Researcher: How does a nanobody grip a surface that mixes proline-rich loops with helices bearing both greasy and acidic side chains? It has to cover the nonpolar parts without leaving buried charges and backbone groups unpartnered. That is the problem at this site on acetolactate synthase from Massilia.

The target sequence, possibly one domain of the protein, is: MNDPHLPLRFSVPKTATLDTLEAVLAIARRGGLHLAALELDSSAAHDTVFLKLRALEPDLLDLFMTRLHNVIEIIDICPLPEKVARMHVA

The starting nanobody (VHH) is: QVQLVESGGGLVQAGGSLRLSCAASGYTSSIHIMGWYRQAPGKERELVAGIFSRIGFTYYADSVKGRFTISRDNAKNTVYLQMNSLKPEDTAVYYCAALLSYRSPTLYWGQGTQVTVSS

Modeller: Every structure and outcome here is computed, with designs judged on their predicted interfaces and nothing measured in the lab. Residues are numbered sequentially along each chain, not by an antibody scheme. Each change is made to the working design, the best binder so far.

Researcher: In the binder's CDR2, Ile55 rests against the target's Met65. What does Ile55Arg do?

Modeller: It ranks about level, so Ile55 stays. The arginine hydrogen-bonds to target Thr66 in place of the methionine contact, while binder Arg103 loses its salt bridge to target Glu57. The gains and losses may roughly cancel.

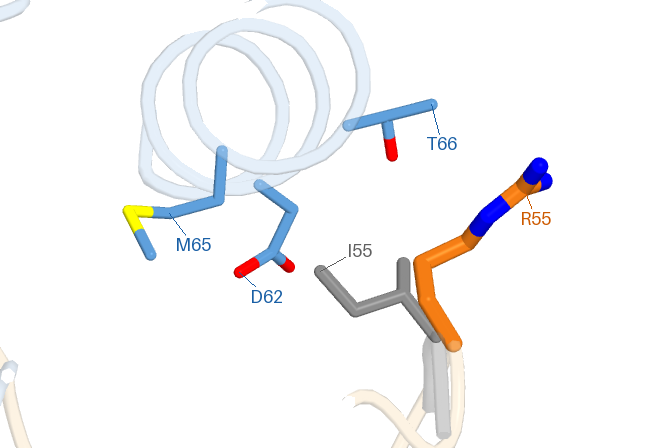
Ile55Arg, with the old side chain gray, the new one orange, and target Asp62, Met65 and Thr66 blue. Only one of the repeated predictions is pictured each time, with dashes for its possible hydrogen bonds; the text goes by what most predictions agree on, which may be fewer bonds.

Researcher: Leu107 in CDR3 lies against target Pro81. How does Leu107His fare?

Modeller: It is predicted to bind more weakly and is dropped. The variant has no reliable pose, so its contacts are unknown. A polar imidazole is plausibly a poorer partner than leucine for proline's hydrocarbon ring.

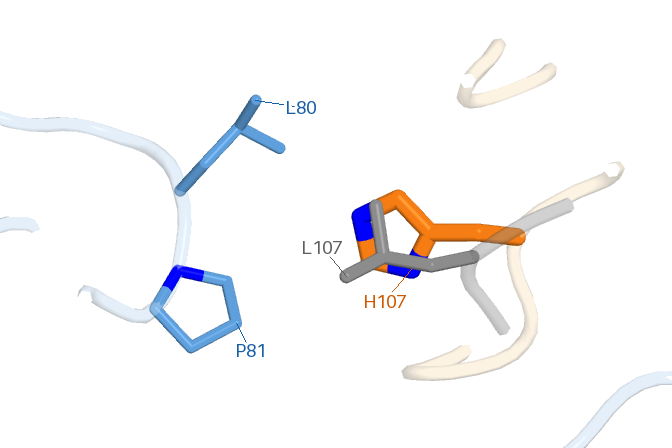
Leu107His beside target Leu80 and Pro81.

Researcher: Arg54 in CDR2 forms salt bridges with target Asp59 and Asp62. What about Arg54Tyr?

Modeller: That ranks lower, and arginine stays. The prediction cannot place the variant with confidence, but tyrosine has no positive charge to offer the two aspartates, which is a likely cost.

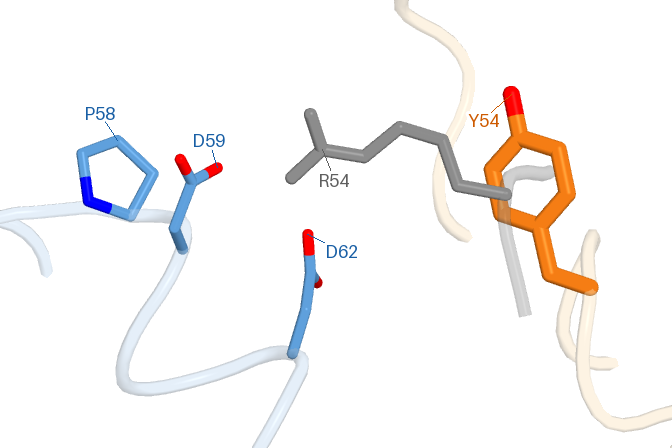
Arg54Tyr with target Pro58, Asp59 and Asp62.

Researcher: Arg103 in CDR3 pairs with the target's Glu57, hydrogen-bonds to its Asn2 backbone and touches its Pro4 and Pro58. And Arg103Tyr?

Modeller: The ranking hardly moves, and the working design is unchanged. Tyrosine gives up both polar links but lies along target Asn2, Asp3, Pro4 and Pro58. Broader packing seems able to compensate for the charge here.

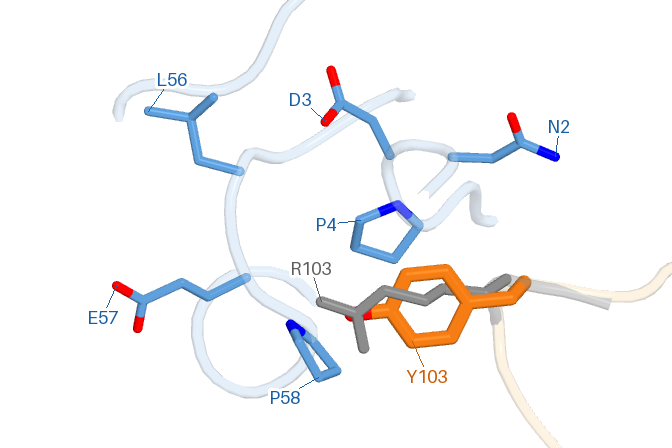
Arg103Tyr among target Asn2, Asp3, Pro4, Glu57 and Pro58.

Researcher: Tyr59 in CDR2 covers target Cys78, Pro79 and Leu80. What happens with Tyr59Gly?

Modeller: It underperforms in silico and is set aside, with no dependable structure to inspect. Glycine removes the whole side chain and loosens the backbone, and either could weaken the hold on this stretch.

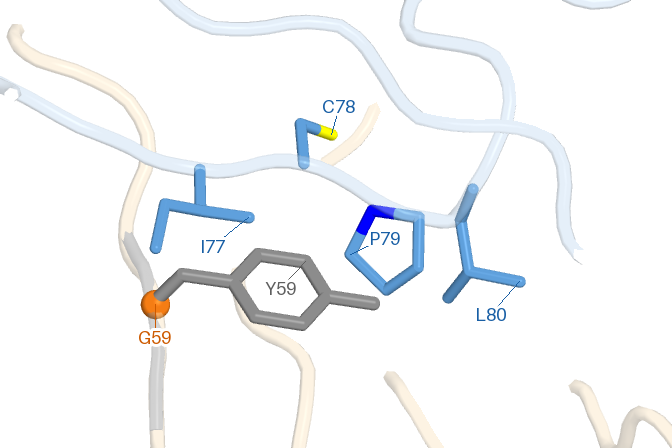
Tyr59Gly laid onto the earlier design's pose, with target Ile77, Cys78, Pro79 and Leu80.

Researcher: Tyr102 in CDR3 touches the target's Pro4, Leu6, Pro58 and Leu61, hydrogen-bonds to its Asp62, and pairs backbone to backbone with its His5. Where does Tyr102Met land?

Modeller: About even, so tyrosine is retained. Methionine keeps the backbone pairing but lacks the ring's contacts. Elsewhere, binder Leu99 meets target Pro7 and Leu80, and binder Ile55 meets target Asp62, while binder Arg103 loses several links. The interface may compensate by redistributing its contacts.

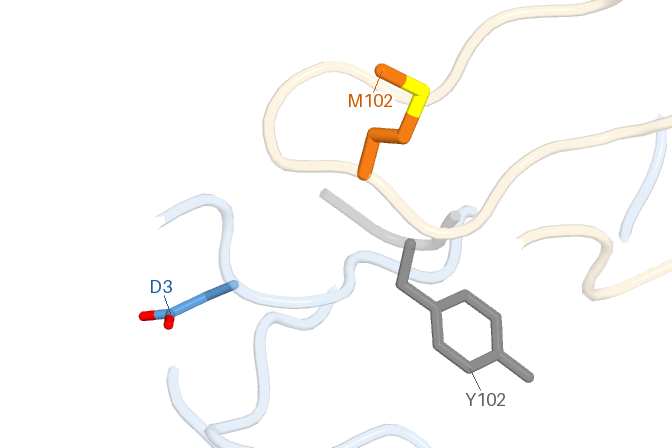
Tyr102Met near target Asp3, with the old binder laid onto the new pose.

Researcher: Back at binder Tyr59, over target Cys78 to Leu80, what does Tyr59Leu give?

Modeller: It comes out behind in the prediction and is not kept. Its placement is uncertain, but hydrophobicity alone appears insufficient. A branched leucine may not cover what a flat ring does.

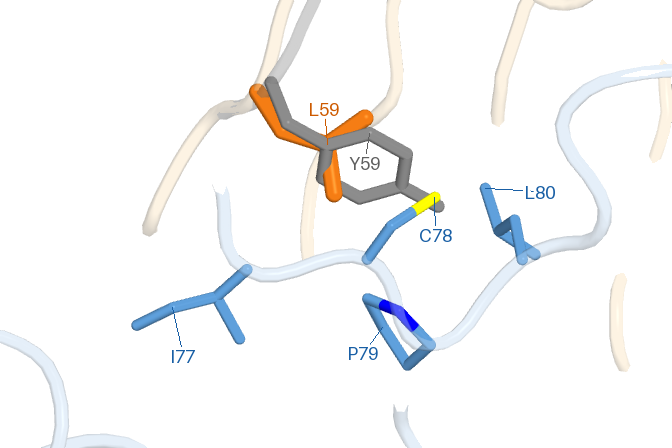
Tyr59Leu alongside target Ile77, Cys78, Pro79 and Leu80.

Researcher: Phe57 in CDR2 leans on Thr66 and His69 of a target helix. How about Phe57Thr?

Modeller: The change is expected to hurt, so it is left out. No trustworthy pose emerges. Threonine is small and partly polar, and probably offers this helix too little nonpolar surface.

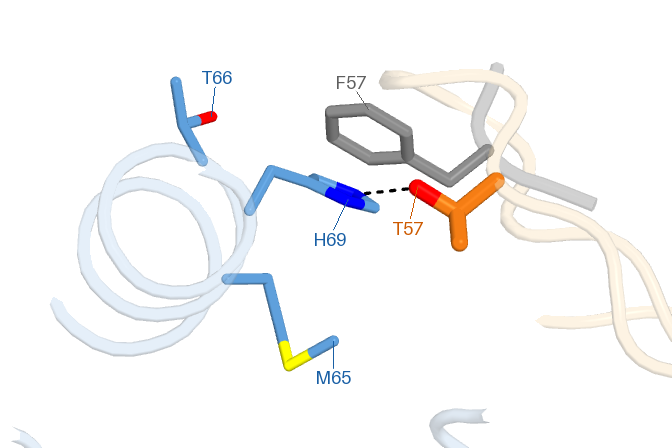
Phe57Thr with target Met65, Thr66 and His69.

Researcher: Tyr59Glu puts an acid where the binder's ring meets target Cys78, Pro79 and Leu80. What is the result?

Modeller: It ranks lower, and Tyr59 remains. The geometry is unresolved, though a carboxylate would presumably pay to shed its water against these nonpolar residues.

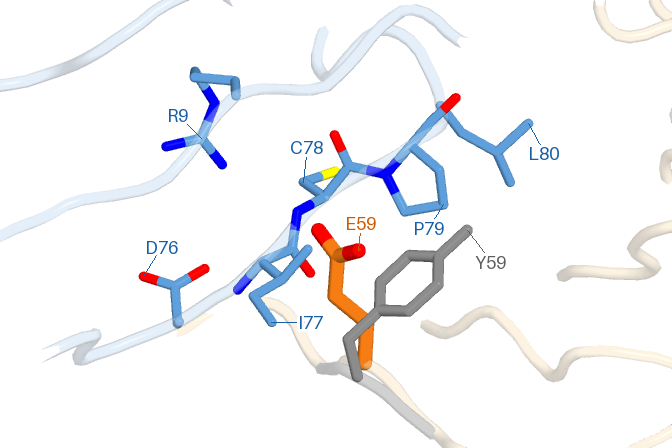
Tyr59Glu laid onto the earlier design's pose, with target Arg9 and Asp76 through Leu80.

Researcher: Binder Tyr102 sits between the target's N-terminal segment and its helix residues Pro58, Leu61 and Asp62. What does Tyr102Trp do?

Modeller: Predicted binding is weaker, and the variant is discarded without a convincing pose. Since flexible methionine is tolerated, the trouble may be fitting the larger, rigid indole, more than losing the hydroxyl.

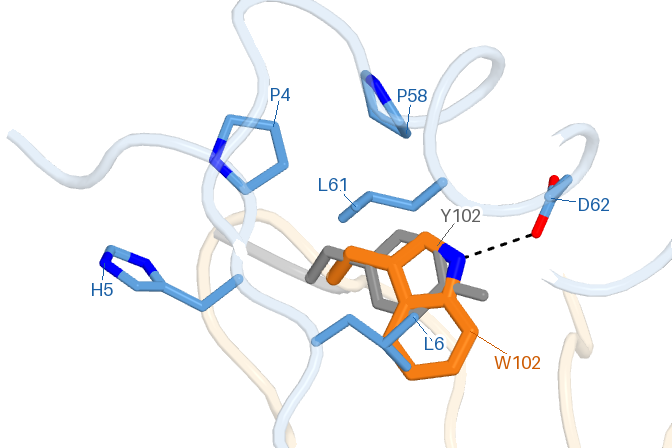
Tyr102Trp among target Pro4, His5, Leu6, Pro58, Leu61 and Asp62.

Researcher: And Arg103Thr, at the binder arginine that reaches target Asn2, Pro4, Glu57 and Pro58?

Modeller: It underperforms in silico, so arginine stays. Its contacts cannot be read reliably. Uncharged tyrosine is tolerated here, which suggests that threonine's problem is its short reach.

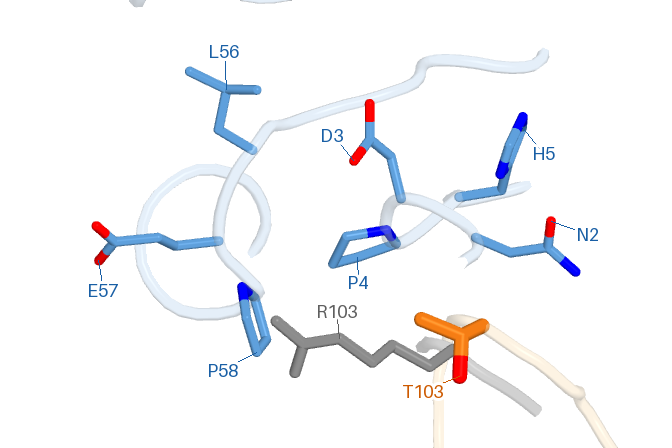
Arg103Thr with target Asn2 through His5 and Leu56 through Pro58.

Researcher: His32 in CDR1 only grazes target Pro58 and Asp62. What comes of His32Asn?

Modeller: It ranks higher and becomes the working design. Asn32 just brushes target Asp62, binder Tyr102 gains packing against that aspartate, and binder Arg103 loses its salt bridge to target Glu57. These small shifts do not clearly explain the gain.

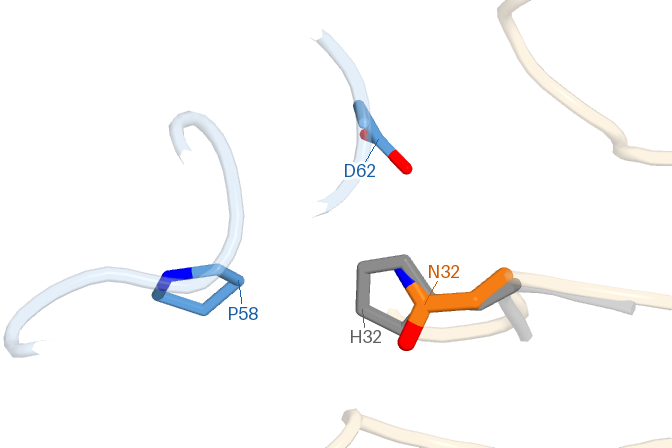
His32Asn near target Pro58 and Asp62.

Researcher: With Asn32 in the binder, what does Phe57Ile do to the position facing target Thr66 and His69?

Modeller: This variant is predicted to bind more tightly, and Ile57 is carried forward. It keeps target His69 and trades Thr66 for Met65. Binder Glu46 gains packing and a salt bridge with target Lys83, and binder Ile55 meets target Asp62, though binder Glu44 leaves target Ala85. Isoleucine branches like threonine but is larger and wholly nonpolar, which probably suits the methionine.

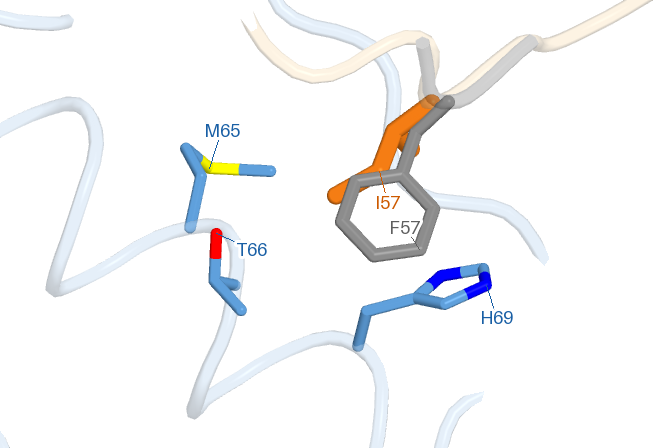
Phe57Ile beside target Met65, Thr66 and His69.

Researcher: Phe52 in CDR2 touches both Met65 and Pro79 of the target. How does Phe52Ile compare?

Modeller: It comes out far behind in the prediction, so Phe52 stays. Isoleucine holds target Met65 but loses Pro79, and other contacts lapse, including binder Tyr37 with target Leu80. The ring's length seems necessary to span helix and loop, so the same substitution can fare very differently at two nearby positions.

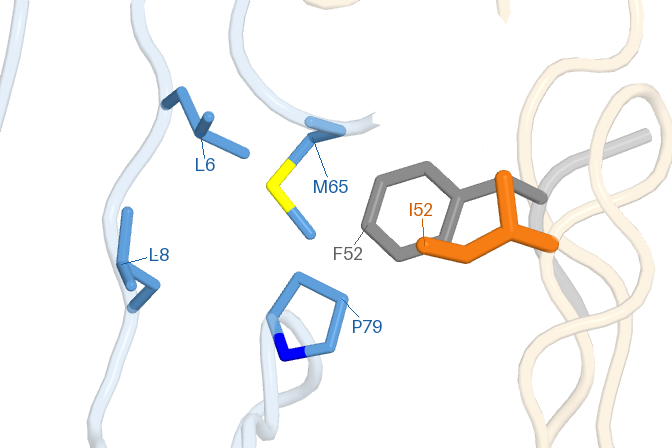
Phe52Ile with target Leu6, Leu8, Met65 and Pro79.

Researcher: Ser104 in CDR3 has no consistent contact with the target. What about Ser104Thr?

Modeller: It ranks far higher and joins the working design. Thr104 hydrogen-bonds to the backbone of target His5 and presses against target Pro7. Binder Ile55 also gains contact with target Met65, while binder Tyr59 and Arg103 lose target Ile77 and Pro4, respectively. The added methyl probably supplies packing and helps hold the hydroxyl toward its partner.

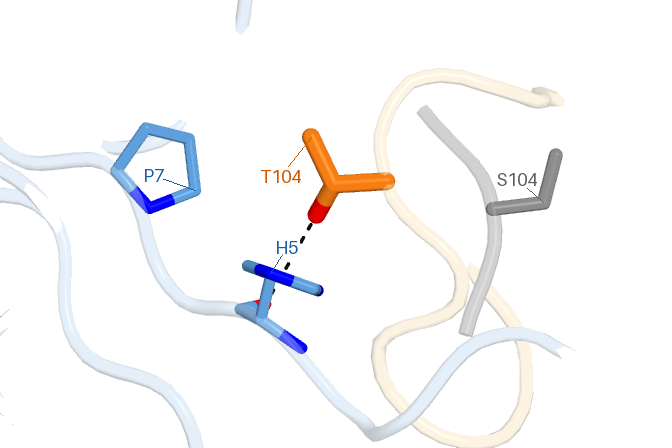
Ser104Thr next to target His5 and Pro7.

Researcher: Binder Tyr59 now rests on target Pro79 and Leu80. What does Tyr59Ser do?

Modeller: It is predicted to bind much more weakly and is rejected. Serine makes a hydrogen bond to the backbone of target Ile77 but loses the packing on both loop residues. Taken with glycine, leucine and glutamate, this points to the value of a broad aromatic face.

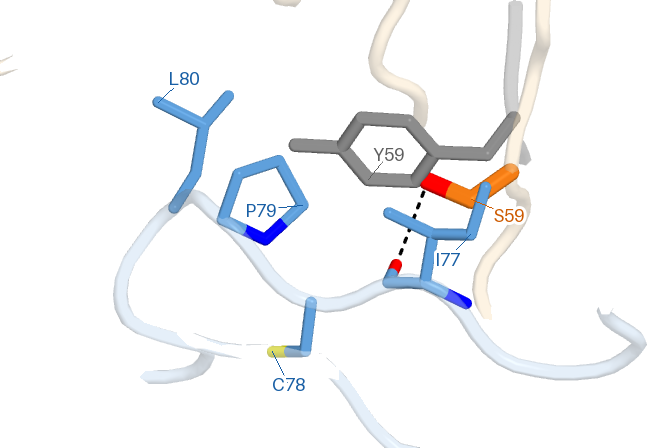
Tyr59Ser with target Ile77, Cys78, Pro79 and Leu80.

Researcher: Ile33 in CDR1 also contacts target Pro79 and Leu80. And Ile33Phe?

Modeller: That ranks far lower, so isoleucine is kept. Phenylalanine touches only target Pro79, and the pose shifts. Despite some new contacts, binder Tyr37 and Arg45 lose their hydrogen bonds to the backbone of target Pro81 and Val84, respectively. The extra bulk likely pushes the framework out of register with the loop.

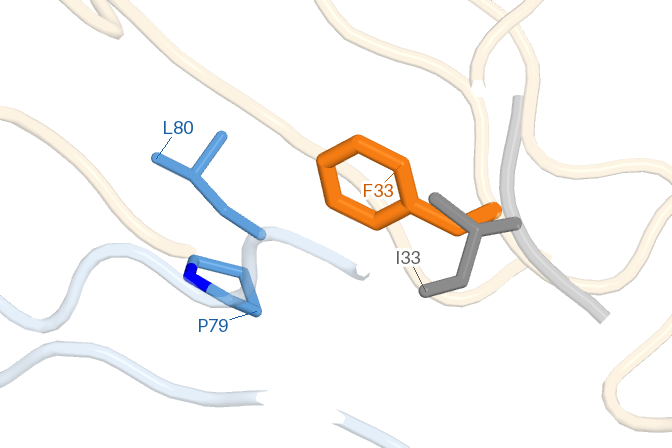
Ile33Phe beside target Pro79 and Leu80.

Researcher: Binder Thr104 bonds to the target's His5 backbone and touches its Pro7. What follows from Thr104Asp?

Modeller: It is expected to hurt, and threonine stays. Aspartate finds no lasting target contact, and binder Tyr59 exchanges target Pro79 and Leu80 for Asp76 and Glu82. Having neither a hydroxyl nor a methyl, aspartate probably cannot reproduce threonine's fit.

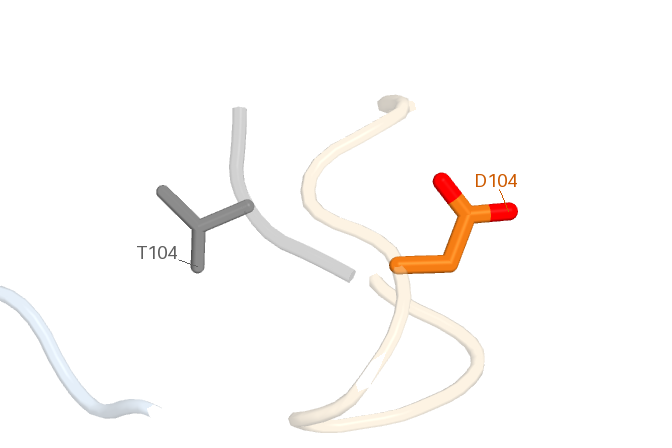
Thr104Asp, with the old binder laid onto the new pose and no target residue close enough to draw.

Researcher: Which design is best overall?

Modeller: His32Asn/Phe57Ile/Ser104Thr, which ranks far higher than the start and has a confidently predicted interface. In that complex, binder Asn32 hydrogen-bonds to target Asp62.

Its sequence is: QVQLVESGGGLVQAGGSLRLSCAASGYTSSINIMGWYRQAPGKERELVAGIFSRIGITYYADSVKGRFTISRDNAKNTVYLQMNSLKPEDTAVYYCAALLSYRTPTLYWGQGTQVTVSS

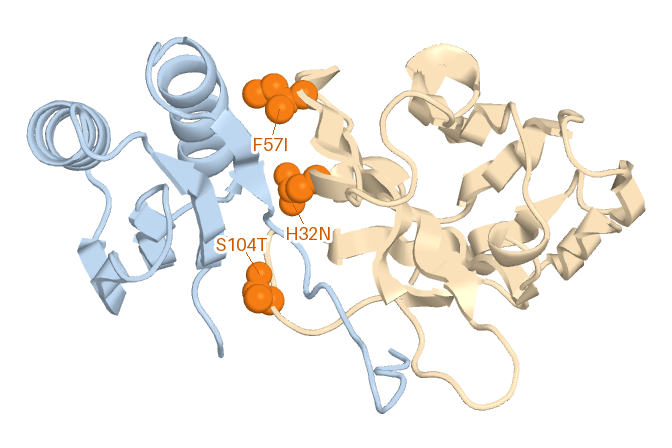
The whole final complex, with the target pale blue, the binder pale orange and the side chains that differ from the start as orange spheres.

Researcher: So what does this target want from a binder?

Modeller: The predictions favor closely fitted nonpolar cover for target Pro79 to Pro81. On the binder, that means aromatic rings at 52 and 59 and aliphatic side chains at 33 and 107. The framework holds the continuation of that loop: binder Tyr37, Leu47 and Arg45 hydrogen-bond to the backbone of target Pro81, Glu82 and Val84, and binder Trp109 covers target Val84 and Met87. No variant probes those framework positions.

Along the target helix, the predictions favor binder Ile57 against Met65 and His69, and binder Asn32 beside Asp62. Arginine is preferred to tyrosine at binder position 54, although its starting salt bridges are not among the final contacts. At the target's N-terminal segment, the largest predicted gain comes from binder Thr104, which combines a hydrogen bond with a small nonpolar contact. Next to it, position 102 accepts tyrosine or methionine, and 103 accepts arginine or tyrosine.

The predictions argue against extra bulk at binder positions 33 and 102, losing the ring at 52 or 59, threonine at 57 or 103, histidine at 107, and acidic side chains at 59 or 104.